# Mutating a minibinder against ribosome-associated translation inhibitor RaiA

The target is the bacterial ribosome-associated translation inhibitor RaiA.

Target sequence: MEIPLQINFRNMEPSAAVEARVREKAKKLEQYVHHLTSCRVVVEAPHRHQRKGNIYHVRIEMGVPRKPELVVSNEREENHAHEDVYIAIRDAFATAERQLRNYSEKMEGKTNRRLPPDPGS

Starting binder sequence: MRIEFSGELENGTLTVEAVFRDEEGNRKSISVRRAEVTTLEEVVEVLRIFLEEALRLLEEELAQ

Predicted complex (target, then binder):
């Protein structure tokens, strides 16, 4: 199913391999929502002025109908896990999946606005 | 665990964010963002939605 996926790379060269992995993970998000209106993923390589290693930051912005845009991000400053961009992507999408599942389950209570049925039908 | 909340309303866009930092240095954040927020009622609705999601993420962090 088609989702409007936008992938931005910051402080790094675009990578087809990273892009493919992001597209794969984003496709799985569709399993948890009926109508994701947008998805923007920002993959940012660390700058050297950070206090710890080379930690990748992954930010996922998700549009859900009739609700505020949901944004999650993960970073890991110890054990160097997010020095691997693919692990950073995996972890950020794991968080997004968990939050989105619950977020979308409450987006519609069947009929929140109810007009009386027309008895003359 | 350190829990930081922040919010910004600029040019009608309301962003509210929670950052959770454990003692191992791991950070996770979650925020919600809505454009064209002009009334107090709208601000309250966004805050209510935000808190529900932030608490859900917090529960996950405390379970680990």
């Amino acid at each position: 199913m088609e989702i409007p996926l936008q992938i931005n790379f910051r402080n790094m060269e675009p990578s087809a391999a990273v892009e493919a992995r992001v597209r794969e993970k984003a496709k799985k998000l569709e399993q948890y929502v009926h109508h994701l209106t947008s998805c923007r993923v920002v993959v940012e390589a660390p700058h050297r002025h950070q206090r710890k290693g080379n930690i990748y930051h992954v930010r996922i912005e998700m549009g859900v109908p009739r609700k505020p845009e949901l944004v999650v991000s993960n970073e890991r400053e110890e054990n160097h896990a997010h020095e691997d961009v693919y692990i950073a992507i995996r972890d950020a999408f794991a968080t997004a999946e968990r939050q989105l599942r619950n977020y979308s389950e409450k987006m519609e209570g069947k009929t929140n606005r109810r007009l009386p049925p027309d008895p003359g039908s | 665990m350190r829990i930081e909340f922040s919010g910004e309303l600029e040019n009608g866009t309301l962003t509210v964010e929670a950052v959770f930092r454990d003692e191992e240095g791991n950070r996770k954040s979650i925020s919600v963002r809505r454009a064209e927020v002009t009334t107090l009622e709208e601000v309250v609705e966004v805050l209510r939605i935000f808190l529900e999601e932030a608490l859900r993420l917090l529960e996950e962090e405390l379970a680990q």

All structures and binding effects described here are computed predictions, and none comes from a laboratory measurement.

## Round 1: E23W and R33N

The binder is altered by E23W and R33N. Its loop residue E23 has no steady target contact. R33, on strand 3, pairs its backbone with target E69 and forms salt bridges to target E61 and E69, but lies near the like charge of target R59. The predicted grip tightens, and both mutations enter the running best.

W23 also makes no steady contact. N33 keeps the backbone pairing and hydrogen-bonds to E69, giving up the salt bridges. Relief of repulsion from R59 may help, although neither mutation is tested alone.

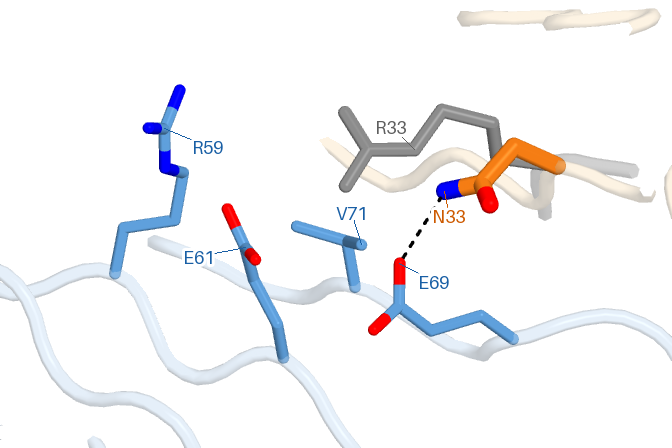
R33N beside target R59, E61, E69 and V71, with the old side chain in gray, the new one in orange and target residues in blue. Here and below, any dashes link polar atoms that lie close in one sampled model; the text goes by what most predictions agree on, which may be fewer bonds.

## Round 2: S29T

S29T changes a binder residue on strand 3 that hydrogen-bonds to target S73 through both backbone and side chain. Set against the running best, the variant shows superior predicted binding and is carried forward.

T29 retains these bonds. Along the binder's helix, E53 gains hydrogen bonds to target Q99, and L57 comes to rest against the same residue. Threonine's branched side chain favors strand geometry, so it may steady the pairing while keeping a hydroxyl in place.

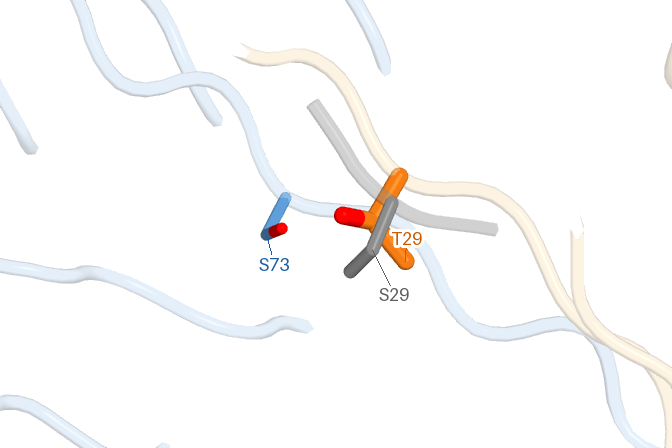
S29T beside target S73.

## Round 3: G25S

G25S adds a side chain at the start of binder strand 3, where glycine only grazes target E75 and E77. The predicted change in binding is a large decrease, and G25 stays.

The variant has no reliable placement on the target. Such slight contacts do not explain this, but glycine may permit a backbone turn that serine strains.

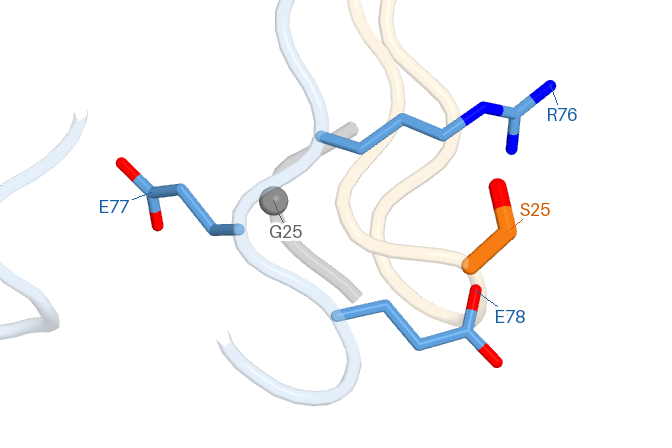
G25S laid onto the earlier design's pose, near target R76, E77 and E78.

## Round 4: I30T and I49H

The binder is altered by I30T and I49H. On strand 3, I30 nestles against target L70, V72 and Q99, while I49 on the helix rests against target P68 and Y103. The predicted grip loosens sharply, and neither mutation is kept.

No dependable complex emerges. Both mutations bring polar groups to a largely hydrophobic surface, a plausible cost that cannot be divided between them.

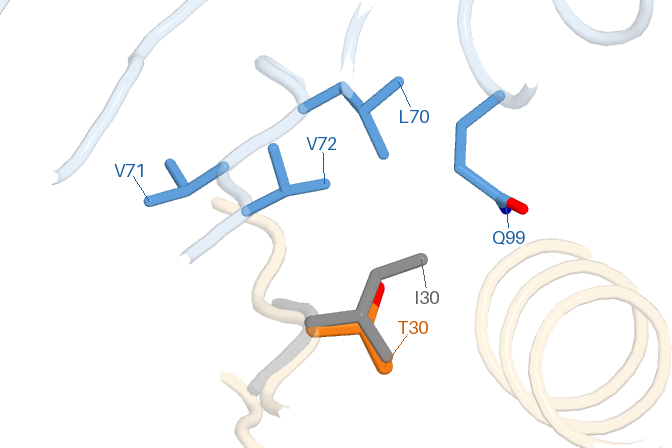
I30T laid onto the earlier design's pose, near target L70, V71, V72 and Q99.

## Round 5: R27Q and K28E

R27Q and K28E change neighbors on binder strand 3. R27 makes backbone bonds and a salt bridge with target E75, and K28 lies against target N74, close to the positive R76. Compared with the running best, the variant's predicted binding is far inferior, and it is dropped.

Its position on the target is uncertain. Glutamate might be expected to suit the nearby R76, but any benefit could be outweighed by losing the salt bridge to E75. The two effects are not separated here.

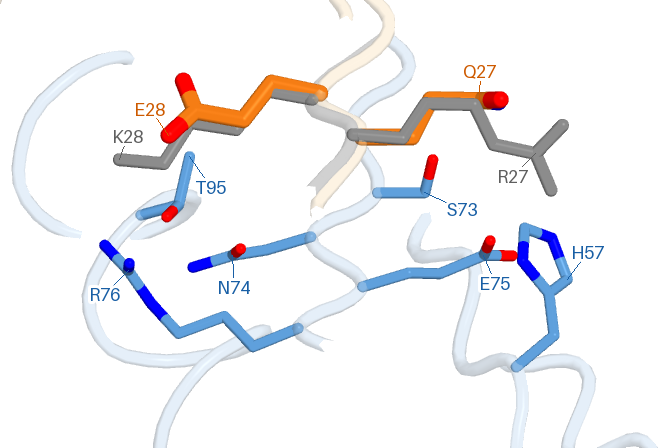
R27Q and K28E laid onto the earlier design's pose, near target S73, N74, E75 and R76.

## Round 6: E60L

E60L replaces a binder helix residue that lies along target R98 and forms a salt bridge with it. The computed effect on binding is a large decrease, so E60 is retained.

L60 still touches R98 but cannot pair with its charge. Binder N26 also loses a hydrogen bond to target E78, and binder L57 loses contact with target Q99. The salt bridge probably anchors this end of the helix in a way that nonpolar contact cannot.

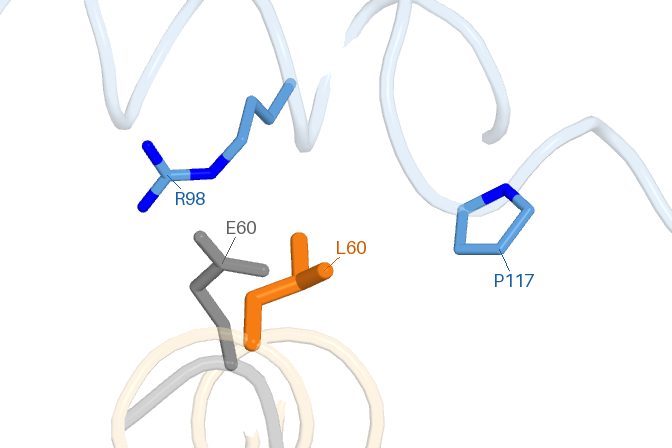
E60L beside target R98 and P117.

## Round 7: I49F

The binder is altered by I49F, at the helix position that meets target P68 and Y103. Its modelled hold becomes much weaker, and the mutation is discarded.

The variant finds no well-defined binding position. Phenylalanine is hydrophobic too, so shape is the likely problem: its broad, rigid ring may not fit the space that isoleucine fills.

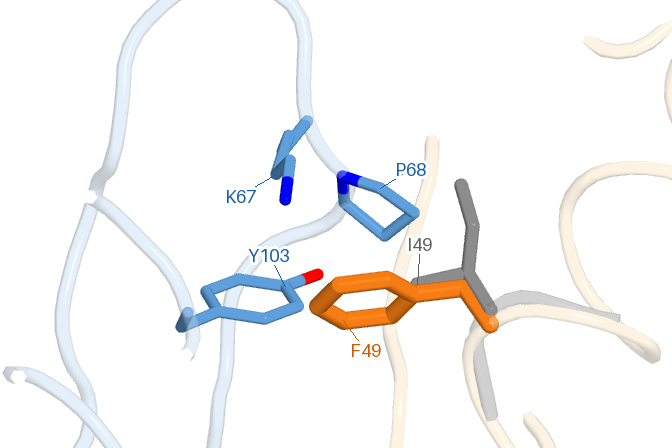
I49F laid onto the earlier design's pose, near target K67, P68 and Y103.

## Round 8: E24Y

E24Y changes a binder loop residue that touches target E78 despite their shared negative charge. Set against the running best, the variant is about equal in predicted binding and is not adopted.

Y24 keeps the contact without the repulsion, while binder V46 loses touch with target P68. The charge clash may cost little in a loop where water can screen it.

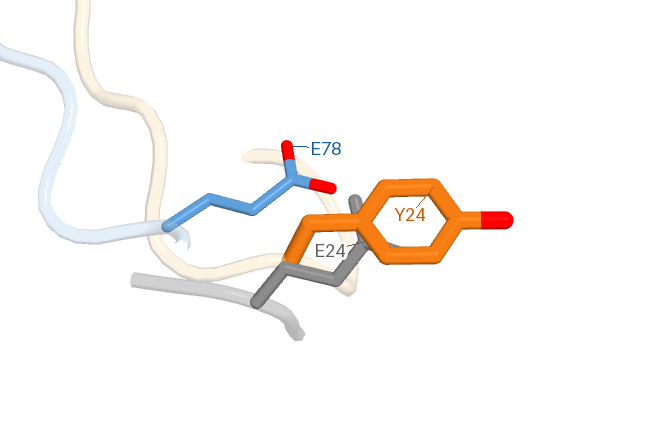
E24Y beside target E78.

## Round 9: L57M

L57M exchanges one hydrophobic side chain for another where the binder's helix leans on target Q99. The predicted change in binding is an increase, and this variant becomes the running best.

M57 maintains the contact, although binder E53 loses its hydrogen bonds to Q99. The contacts alone do not account for the gain. Flexible, unbranched methionine may simply conform better to this surface.

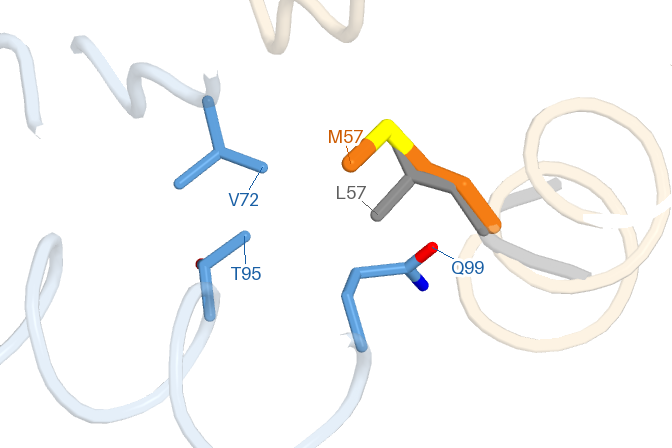
L57M beside target V72, T95 and Q99.

## Round 10: R27N

The binder is altered by R27N, at the strand residue that holds target E75 through backbone bonds and a salt bridge. Its predicted grip is greatly loosened, and R27 stays.

The complex is no longer modelled with confidence. This single mutation, consistent with round 5, suggests that a neutral amide cannot replace the long, positive side chain that reaches E75.

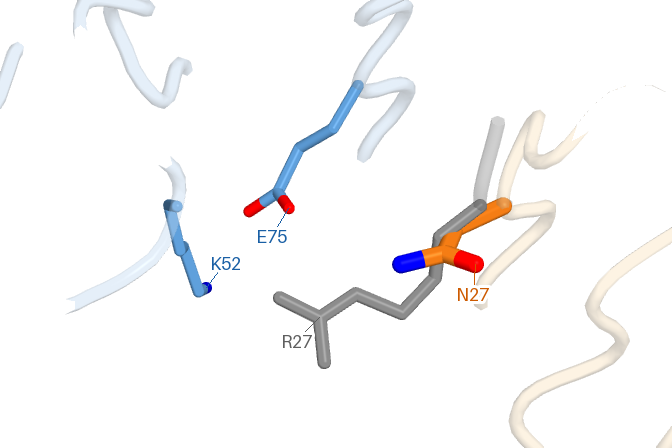
R27N laid onto the earlier design's pose, near target K52 and E75.

## Round 11: E24T and S31V

E24T changes the binder loop residue near the like charge of target E78, and S31V changes a strand residue whose backbone pairs with target V71. Against the running best, predicted binding is far inferior, and both are set aside.

No trustworthy arrangement appears. The tolerance of tyrosine at position 24 casts some suspicion on V31, which might crowd the paired strands. Threonine could disturb the loop differently, however, so the cause remains open.

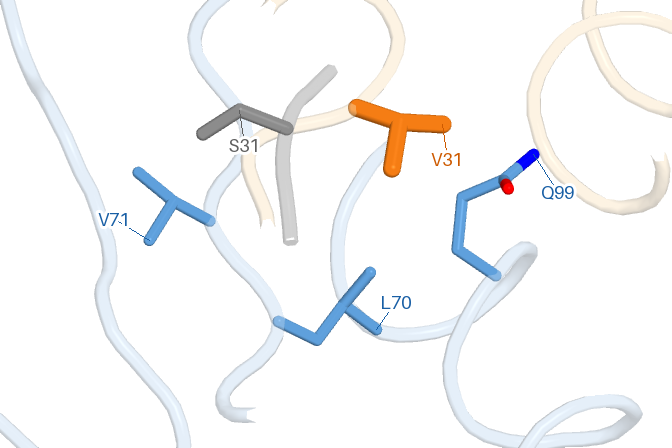
S31V laid onto the earlier design's pose, near target L70, V71 and Q99.

## Round 12: R56A

R56A shortens a binder helix residue that lies against target N102. The computed result is a large decrease in binding, and R56 is kept.

The variant lacks a settled position on the target. Alanine suits a helix but probably cannot reach N102. Removing the positive charge may also unsettle a helix rich in glutamate.

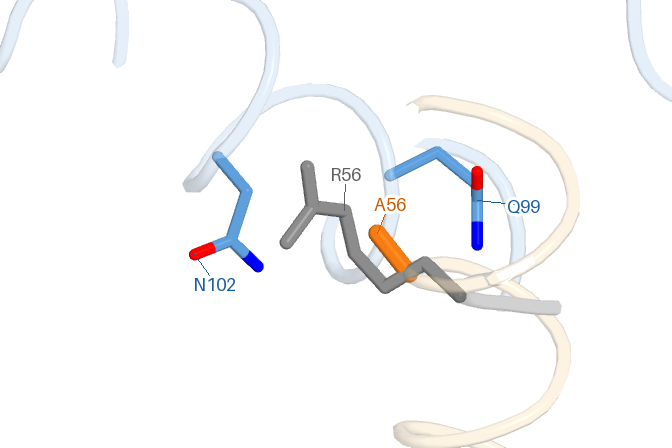
R56A laid onto the earlier design's pose, near target Q99 and N102.

## Round 13: E53G

The binder is altered by E53G, removing a helix side chain that rests against target Y103. Its predicted grip slackens greatly, and the mutation is rejected.

G53 makes a backbone hydrogen bond to target Q99, but the Y103 contact disappears. Binder I30, R34 and M57 also lose contacts with target V72, R66 and Q99, respectively. Glycine likely leaves a gap and weakens the helix, with effects that spread across the interface.

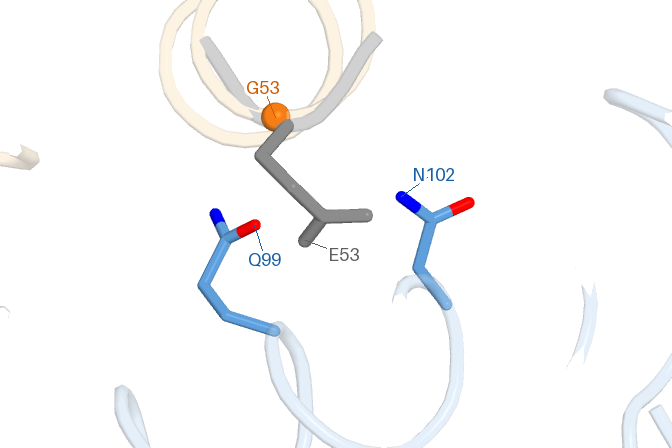
E53G with the old binder laid onto the new pose, near target Q99 and N102.

## Round 14: R34Y and E53F

R34Y and E53F introduce aromatic rings into the binder's strand and helix. R34 hydrogen-bonds to the backbone of target R66 and touches target P68, while E53 meets target Y103. Set against the running best, the variant has far inferior predicted binding and is not carried forward.

It cannot be placed reliably. Tyrosine may fail to reproduce arginine's backbone bond, and phenylalanine may crowd Y103. Either could be responsible.

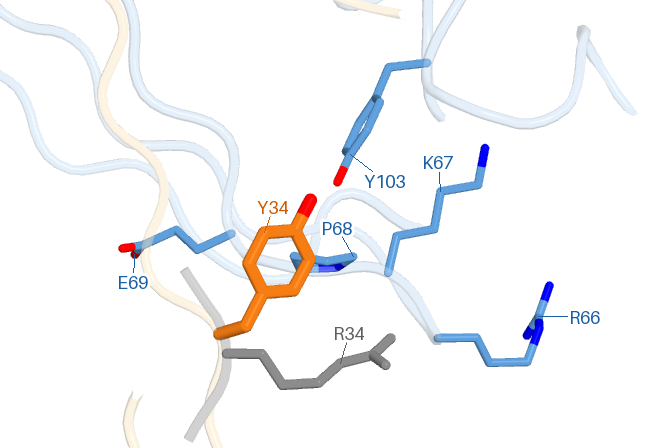
R34Y laid onto the earlier design's pose, near target R66, K67, P68, E69 and Y103.

## Round 15: V32N and E53N

V32N changes a binder strand residue in contact with target P68, and E53N shortens the helix residue beside target Y103. The predicted effect is a large decrease in binding, leaving the running best unchanged.

No clear docking arrangement results. Asparagine is a poor partner for the nonpolar proline ring and favors helices less than glutamate does, so both mutations may contribute.

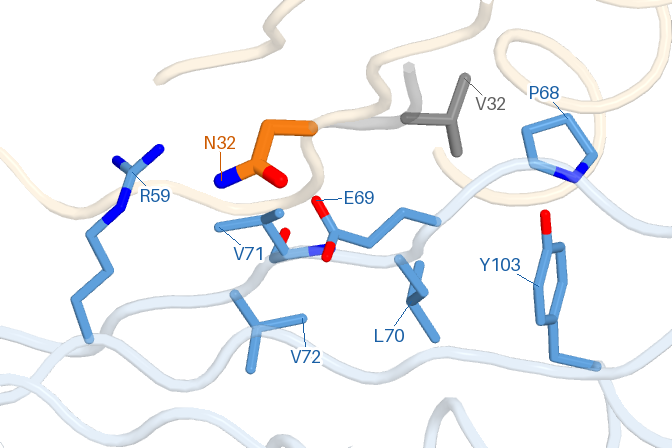
V32N laid onto the earlier design's pose, near target P68, E69, L70 and Y103.

## Round 16: E24R and E53R

The binder is altered by E24R and E53R, reversing charges in the loop near target E78 and on the helix against target Y103. Its predicted grip is much looser, and neither reversal is kept.

The modelled placement is again unreliable, although R24 could in principle attract E78. Every variant that replaces E53 fares poorly, suggesting that glutamate's length and charge suit this site, but only E53G tests the position alone.

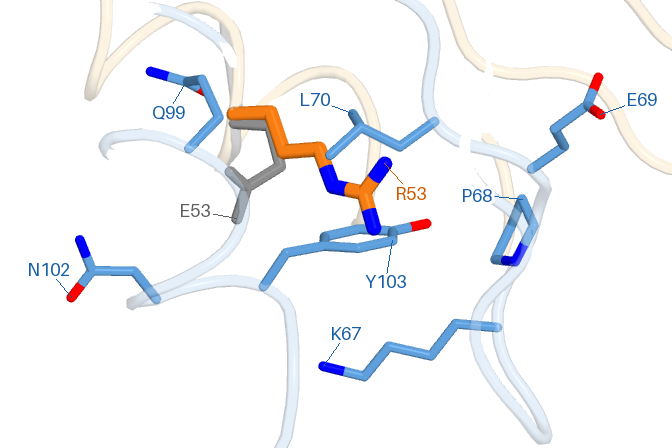
E53R laid onto the earlier design's pose, near target K67, P68, Q99, N102 and Y103.

## Round 17: T29N

T29N substitutes an amide for the hydroxyl at the binder strand position that bonds to target S73 through backbone and side chain. Compared with the running best, predicted binding is far inferior, and T29 remains.

The binder shifts, leaving N29 without steady target contact. Binder N26, I30 and R34 lose contacts with target E77, V72 and R66, respectively. Since serine and threonine both support the pairing, a short hydroxyl-bearing side chain appears to help hold the strands in register.

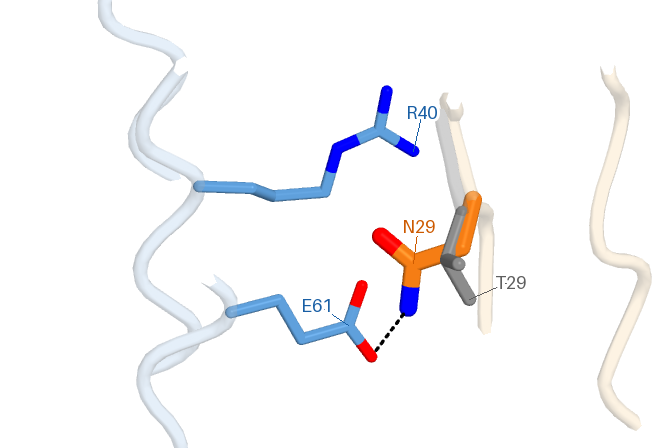
T29N with the old binder laid onto the new pose, near target R40 and E61.

## The resulting design

The best design overall is that of round 9, carrying E23W, S29T, R33N and L57M. Its predicted binding is far better than the starting binder's, and its interface is modelled with confidence.

Final binder sequence: MRIEFSGELENGTLTVEAVFRDWEGNRKTISVNRAEVTTLEEVVEVLRIFLEEALRMLEEELAQ

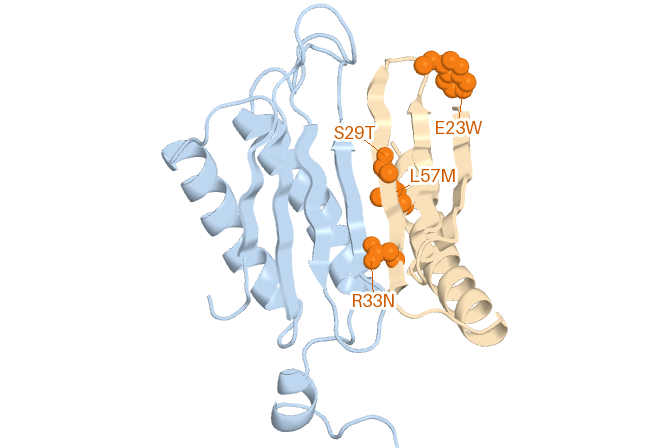
The whole final complex, with the target in pale blue, the binder in pale orange and side chains that differ from the start as orange spheres.

## What RaiA wants from a binder

The predictions favor a strand that pairs with the target's E69–E75 strand through binder positions 27, 29, 31 and 33. They prefer positively charged arginine at 27 for target E75 and a small hydroxyl side chain at 29, best threonine, for target S73. Neutral asparagine works at 33, though its benefit is seen only together with W23. Hydrophobic binder residues I30, V32 and I49 cover the patch formed by target P68, L70, V72 and Y103, while binder R34 reaches the backbone of target R66.

Along the binder's helix, the predictions favor glutamate at 53 against target Y103, a long side chain such as arginine at 56 against N102, flexible methionine at 57 against Q99, and a negative charge at 60 for R98.

They disfavor breaking the salt bridges to target E75 or R98, stripping the side chain from binder position 53 or 56, and introducing serine at 25, asparagine at 29 or a bulky ring at 49. Polar substitutions over the hydrophobic patch also appear unfavorable, although that evidence comes only from paired mutations.